Side-chain replacements in a minibinder for AabA

The target is AabA, an amino-acid-binding protein from Dichelobacter nodosus. Its site combines loops bearing aromatic and acidic side chains, short stretches of strand, and a neighbouring helical patch.

Target sequence: AADVYRIIRNYPELMPVSYMDEKGSPTGFETELIRKIAEQAQLDLKEEFVANFGDTLTALENGKADLAMATISVTPARQQIFDFTTPYFRVNPFAFITKDDSIKTIQDLANKKVSVWTGSNHEQKIKEIQKEGTGSVIPAKSIFLAVKAVIQGEADVAVGDDAYMLNFADRYKQHNLKAVIDRSTEPESYAIAVRKGDQALKKKIDDALLQLKRDGTIDALTKKWYPNRT

Starting binder, 71 residues: SEEEKDNELADRFYYRVYKLETLAFELPKATIRKDRKEVKEEFEEAGIKNKDFAERFYELIEELEDAISLQ

Predicted structure:
Amino acid sequence: AADVYRIIRNYPELMPVSYMDEKGSPTGFETELIRKIAEQAQLDLKEEFVANFGDTLTALENGKADLAMATISVTPARQQIFDFTTPYFRVNPFAFITKDDSIKTIQDLANKKVSVWTGSNHEQKIKEIQKEGTGSVIPAKSIFLAVKAVIQGEADVAVGDDAYMLNFADRYKQHNLKAVIDRSTEPESYAIAVRKGDQALKKKIDDALLQLKRDGTIDALTKKWYPNRT
Amino acid sequence: SEEEKDNELADRFYYRVYKLETLAFELPKATIRKDRKEVKEEFEEAGIKNKDFAERFYELIEELEDAISLQ
């Protein structure tokens, strides 16, 4: 009998990556991609969710899931703990939502109140930028709450990945918000995280991703959900 | 297990809240607020006792109200 693999996903609250459509069906870039991967690799996946994004990697590390696909950037620190599949998406990690015209680059945040998603790479990165400045980090339990903090003046700027921040800026544009991307930093990549040492599962997913890259499926999905990127 | 079944039930309520977040851009605020009230009442009637699942639901319900207000 085929094994059921547990995969941690973002809750469908993150348009256009993973969200619910008007008919109540889960959809989005990662949602469609994981379905194609499961079909191609002939995997039986049971989706699991964790309330706080920062708990995703802890749950995977503690064996509560076999995989995670949740806007997870590959970093050297994470590679010490997890194996990662071949990447499926390039991302600019410094997209800003703000009313403040002076904010253009990450260095402009040194003295600002910066809202970020709790447990994200951004929390530590912004703290490092601010170590010689007067700014502060405001953790938020969701990207929506990070953006709400800017709308209400609790934060000067919300920071996150362009993959989801541009949509939030558009949805709330009547509040004089703008989206700014700092392109001077290196792009990052999303990949599926696999528990360290599960080479058989990693290989199944890598082989599926190779096929989906080669036959144009990943490019088509990227264009569908991110038409303004390419 | 009993907890897995409760989690699956709670997730269905979460999904109804996420659907309403999408519809908040399509439908009048009063309609979304009415539906929000109904989902909240049905959740309470479902009797899920796990404190974490309930806390998650009430956080999402309040985020939805905030999102409605900011539309």

Binder helix 1 lies mainly along target Y11 to E13 and M20 to G24, while helix 3 runs from target A51 to the patch around F144, K148 and Y172. All structures and changes in binding described here are predictions, not measurements. Each variant is made from the reference, the best design so far, and compared with it.

1. What do F25W, E26Y and L70S do together? Binder F25 rests on target R171 and Y172, and E26 sits near the like-charged target E22. Binder L70 nestles among target F144, K148, I151 and Y172. Result: Computed binding goes down sharply. The binder cannot be placed reliably, so its new contacts are unknown. Serine plausibly leaves a hydrophobic patch unfilled, but the other replacements may share the blame.

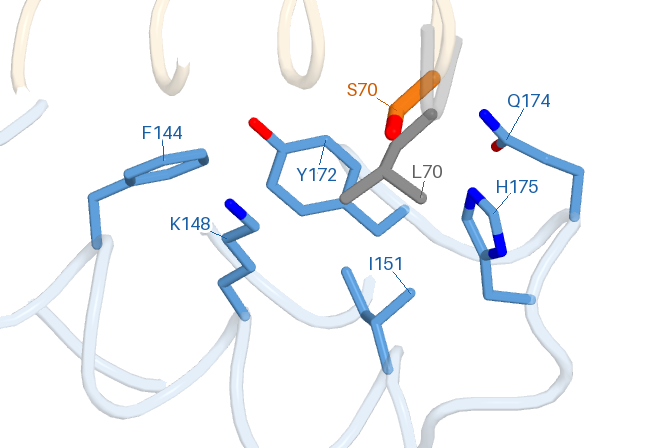
L70S beside target F144, K148, I151 and Y172, with the old side chain gray, the new one orange and target residues blue. Only one of the repeated predictions is pictured each time, with dashes for its possible hydrogen bonds; only those that persist from model to model count as bonds in the text.

2. How does the binder fare with E8D, L23R and E63F? Binder E8 forms a salt bridge with target K46, and L23 touches target E22. Binder E63, close to target E13, hydrogen-bonds to target S142 and leans on F144 and L145. Result: Computed binding goes far down, and no dependable structure emerges. Phenylalanine cannot keep the S142 bond, which is one possible cause among several.

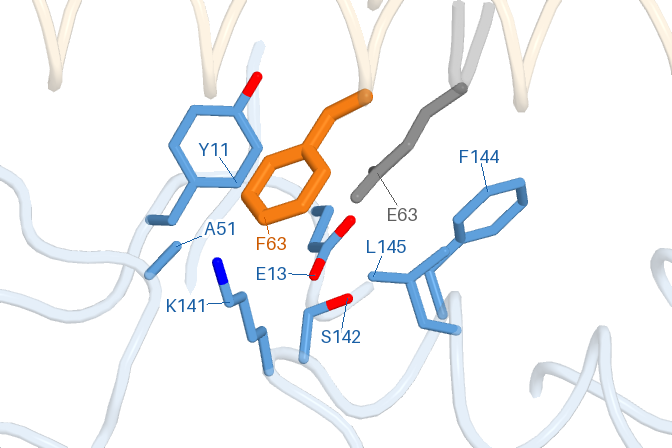
E63F with target E13, S142, F144 and L145.

3. What follows from K19Q, R56Y and Q71N? Binder K19 lies against target K23 and G24. Binder R56 touches target Y11 and A51 and pairs with E13, while the backbone of binder Q71 hydrogen-bonds to target Q174. Result: Computed binding goes down slightly. The new Q19 and Y56 bond to the target backbone at E22 and A51 respectively, but N71 only grazes the target. The lost interactions may just outweigh the new ones.

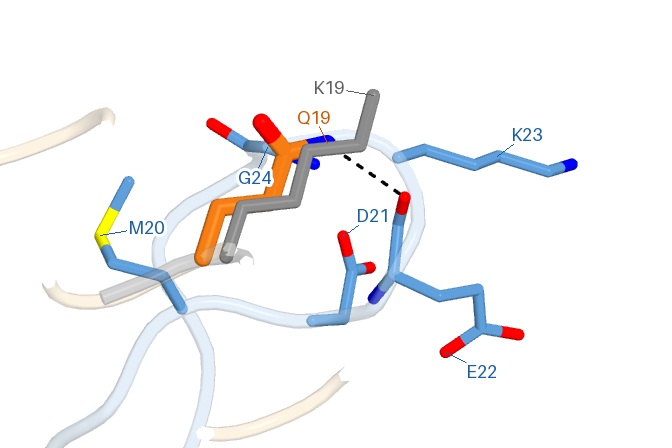
K19Q with target E22, K23 and G24.

4. What is the effect of E8Y, F25E and E63Y? Binder E8 pairs with target K46, F25 covers target R171 and Y172, and E63 bonds to target S142. Result: Computed binding goes down steeply. With no trustworthy placement, there are no new contacts to interpret. Exchanging acidic and aromatic character at all these positions probably disturbs both polar pairing and packing.

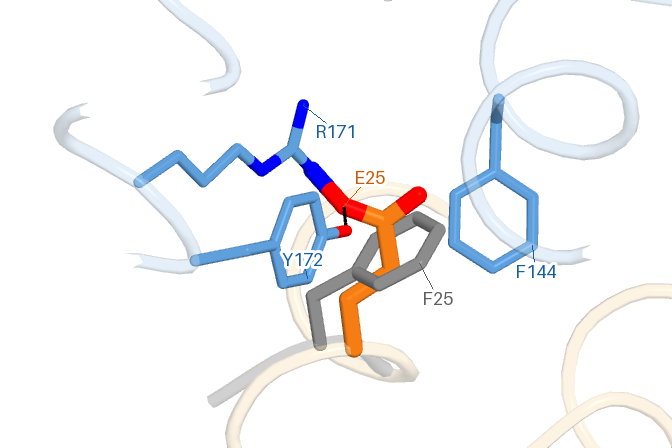
F25E near target F144, R171 and Y172, with the old binder laid onto the new pose.

5. Do Y14S, F25T and Q71I shift the prediction? Binder Y14 touches target Y11, F25 meets target R171 and Y172, and Q71 bonds through its backbone to target Q174. Result: Computed binding is about the same, and the starting design remains the reference. S14 has no lasting contact and T25 keeps only target R171, but I71 now lies on target R171 and Y172 with its backbone bond intact. That packing may make up for the lost rings.

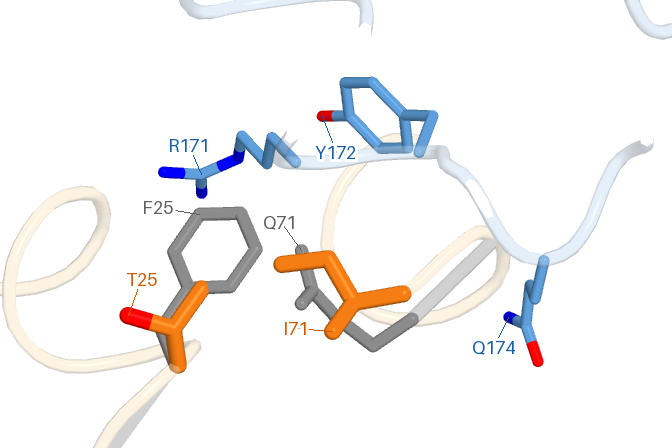
Q71I and F25T with target R171, Y172 and Q174.

6. What does R56Y do alone? The arginine contacts target Y11 and A51 and forms a salt bridge with target E13. Result: Computed binding goes up, and R56Y is carried forward. The tyrosine rests on target A51 and hydrogen-bonds to its backbone, so a ring with a polar tip seems to suit this spot better than a flexible cation. The slight loss in variant 3 therefore probably involves its other replacements.

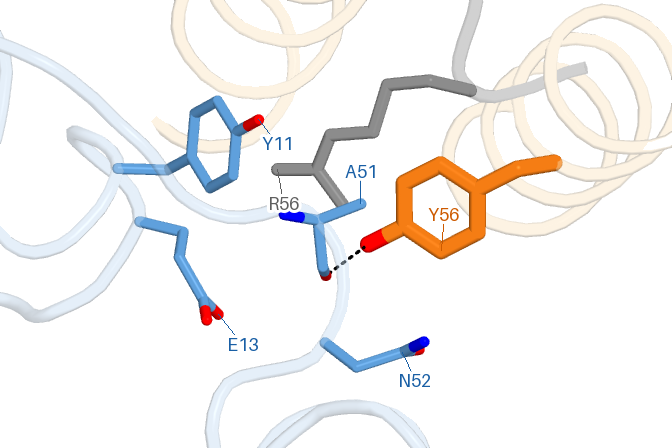
R56Y with target Y11, E13 and A51.

7. How do Y14I, Y18L and K19Q compare with this reference? Binder Y14 touches target Y11 and A51, and Y18 spans target Y11, P12 and E13. Binder K19 contacts target M20 and bonds to the backbone of G24. Result: Computed binding goes up, and all three join the reference. I14 keeps target Y11, L18 fits against target P12, E13 and M20, and Q19 bonds to the backbone of target E22. Smaller aliphatic side chains may seat helix 1 better, though no single replacement can be credited.

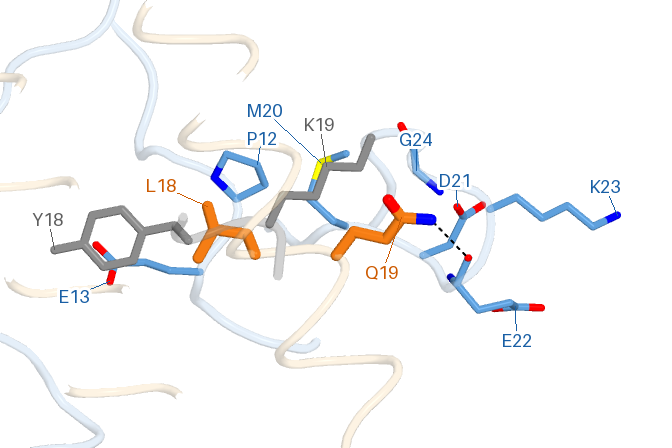
Y18L and K19Q with target P12, E13, M20, E22 and G24.

8. What happens with E4Y, E8Y and Y15W? Binder E4 has no consistent partner, and E8 now only brushes target K46. Binder Y15 sits among target Y11, P12, M20, P26 and F49. Result: Computed binding goes down. Neither new tyrosine finds much to touch, and W15 keeps target M20, P26 and F49 but loses Y11 and P12. The larger ring may fit poorly, or removing acids near target K46 may cost some attraction.

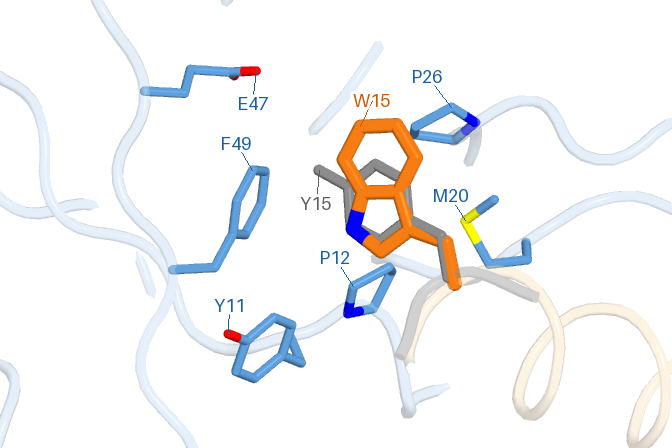
Y15W with target Y11, P12, M20, P26 and F49.

9. What about Y15F alone? It removes the hydroxyl from the ring lying among target Y11, P12, M20, P26 and F49. Result: Computed binding holds roughly steady, and the reference keeps Y15. Phenylalanine retains all those partners except P26, suggesting that the hydroxyl adds little.

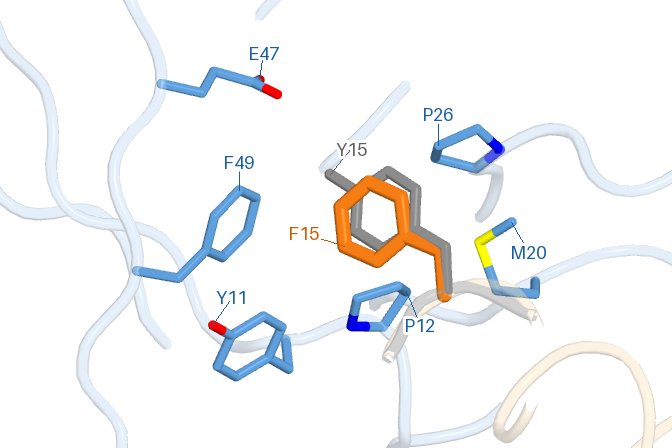
Y15F with target Y11, P12, M20, P26 and F49.

10. What if Y15F comes with L18I and E63R? Binder Y15 occupies the patch around target M20 and F49, and L18 touches target P12, E13 and M20. Binder E63 bonds to target S142 near the acidic E13. Result: Computed binding goes down. F15 packs as in variant 9, I18 trades target M20 for Y11, and R63 pairs with target E13 but loses the S142 bond. Since Y15F alone is neutral, position 18 or 63 is the likelier cause.

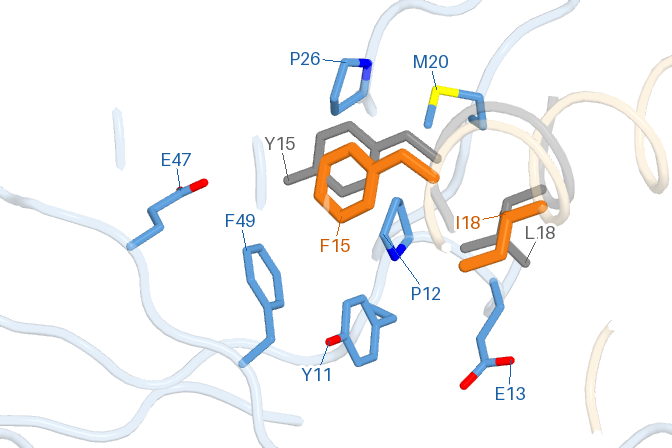
Y15F and L18I with target Y11, P12, E13, M20 and F49.

11. Where do Y15N, L18A and Q71N lead? Binder Y15 and L18 together cover target Y11 to E13, M20, P26 and F49, while Q71 scarcely reaches target Q174. Result: Computed binding goes down. N15 touches only target M20, and A18 only target P12 and M20, although N71 gains a backbone bond to target Q174. Shrinking two neighbours on the helix face probably buries too little hydrophobic surface.

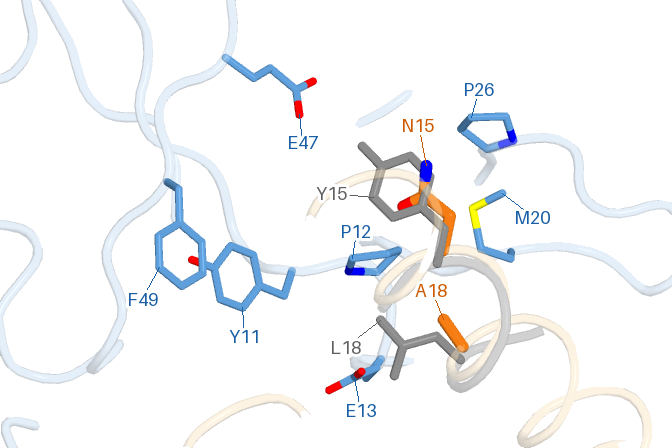
Y15N and L18A with target Y11, P12, M20 and F49.

12. What does the charge reversal E63K do by itself? The glutamate sits near the like-charged target E13, bonds to target S142 and touches F144. Result: Computed binding goes down. Lysine forms a salt bridge with target E13 and still touches F144, but the S142 bond disappears, as does some helix 1 packing on target Y11 and F49. The hydrogen bond may be worth more here than the apparent match of charges.

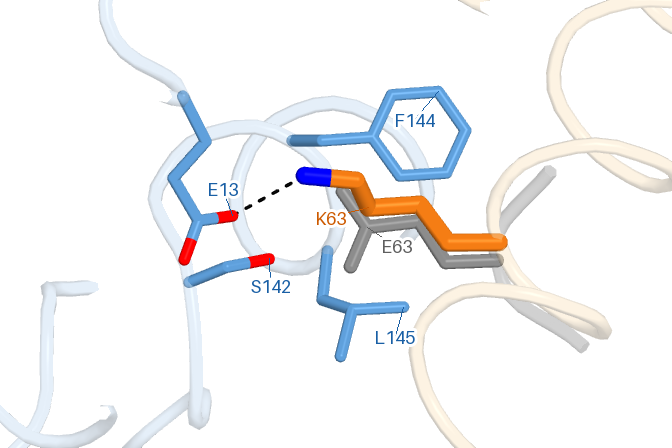
E63K with target E13, S142 and F144.

13. How does the binder respond to F53K, A67V and Q71A? Binder F53 lies on target Y11, F49, V50 and A51, A67 touches target F144, and Q71 skims target Q174. Result: Computed binding goes up, making this variant the reference. K53 hydrogen-bonds to target Y11 and the backbone of F49, V67 rests on target F144, and A71 stays peripheral. The new polar bonds and a fuller nonpolar contact could both help, but their effects are not separated.

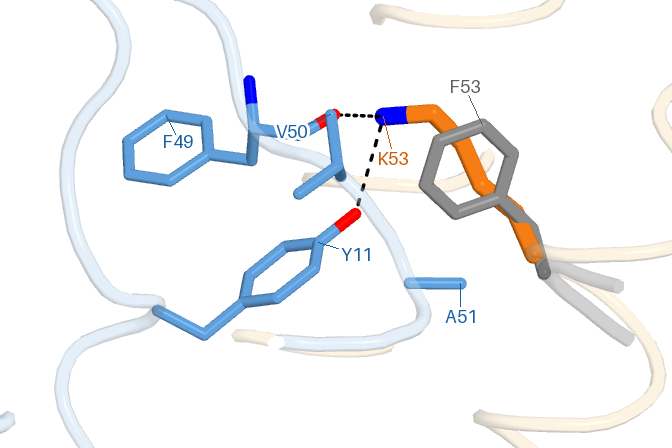
F53K with target Y11, F49, V50 and A51.

14. What comes of E4T, I14L and D52M? Binder I14 contacts target Y11, while E4 and D52 lightly brush target K46 and A51 respectively. Result: Computed binding is essentially unchanged, so the reference stands. L14 still meets target Y11, T4 has no stable partner, and M52 only grazes target D55. A conservative swap and two changes at the rim probably leave the important contacts much as they are.

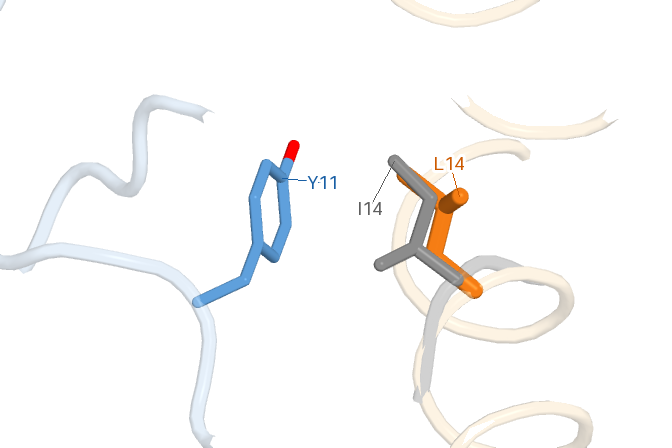
I14L beside target Y11.

15. What does Y15N do alone? In this reference, the tyrosine contacts target P12, M20, P26 and F49. Result: Computed binding stays about level, and Y15 is retained. Asparagine keeps target P12 and M20, while binder L18 picks up target Y11 and binder E8 pairs with target K46. The ring seems dispensable here. The loss in variant 11 may thus depend on its other replacements, plausibly L18A, although the references differ.

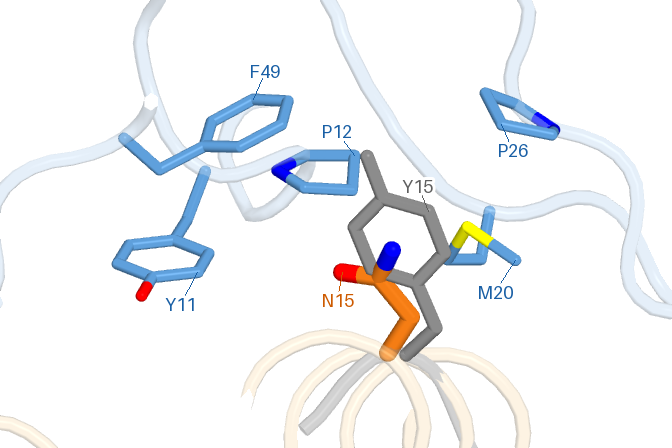
Y15N with target P12, M20, P26 and F49.

16. How do I14M, Y56L and D66E fare? Binder I14 touches target Y11, and Y56 lies on target Y11 and A51, now bonding to E13. Binder D66 contacts target F144 and pairs with K148. Result: Computed binding goes down. M14 and E66 keep the same partners, but L56 retains only target Y11, and binder D11 loses its hydrogen bond to that residue. Removing the tyrosine is a plausible cause, though it is not tested alone.

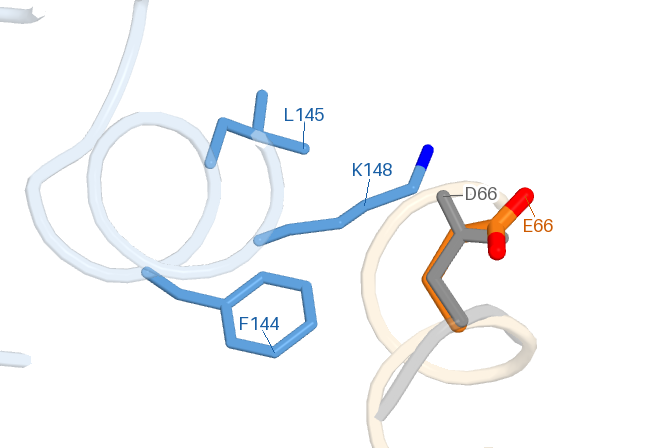
D66E with target F144, L145 and K148.

17. What is the outcome of Y15F, T22I and E26K? Binder Y15 rests on target P12, M20, P26 and F49. Binder T22 bonds to the backbone of target M20, and E26 faces the like-charged target E22. Result: Computed binding hardly moves, and none is adopted. F15 trades target P26 for Y11, I22 loses the backbone bond and makes only glancing contacts, and K26 forms a salt bridge with target E22. Gain and loss may cancel.

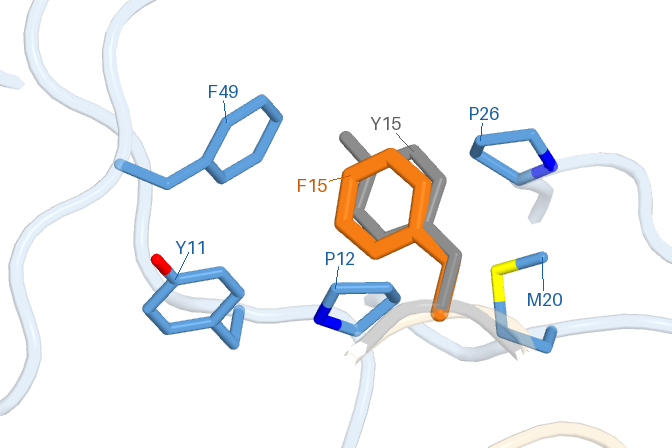
Y15F among target Y11, P12, M20, P26 and F49.

The best design overall is variant 13, which carries Y14I, Y18L, K19Q, F53K, R56Y, A67V and Q71A. Its computed binding is far above that of the start, and its interface is predicted with confidence.

Final binder: SEEEKDNELADRFIYRVLQLETLAFELPKATIRKDRKEVKEEFEEAGIKNKDKAEYFYELIEELEDVISLA

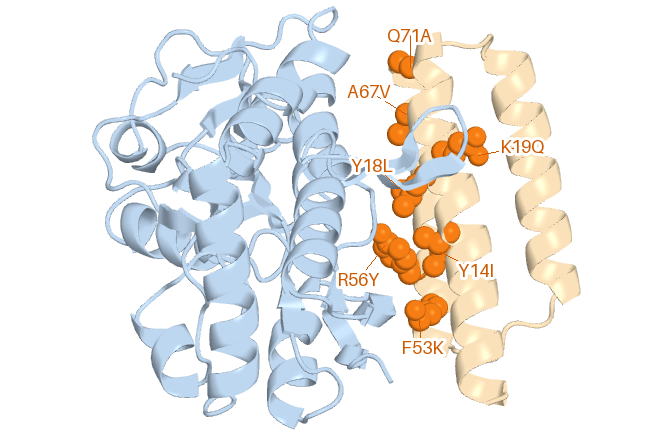
The whole final complex, with the target pale blue, the binder pale orange and side chains that differ from the start as orange spheres.

On binder helix 1, the predictions favor medium aliphatic side chains at 14 and 18, against target Y11, P12 and M20. Around them, binder D11 hydrogen-bonds to target Y11, and binder Q19 and T22 to the target backbone, while binder F25 covers target R171 and Y172. Position 15 is tolerant, accepting tyrosine, phenylalanine or asparagine.

On helix 3, they favor tyrosine at 56 beside target A51 and glutamate at 63 bonded to target S142, the two preferences supported by single replacements. The best model also has lysine at 53 bonding to target Y11 and F49, acids at 59 and 66 for target K141 and K148, and nonpolar valine and leucine at 67 and 70 on target F144.

The predictions argue against putting a positive charge at binder 63 merely to match target E13. With less certainty, because these replacements come in groups, they also disfavor aromatics at 63, serine at 70, leucine at 56, tryptophan at 15, and shrinking 15 and 18 together.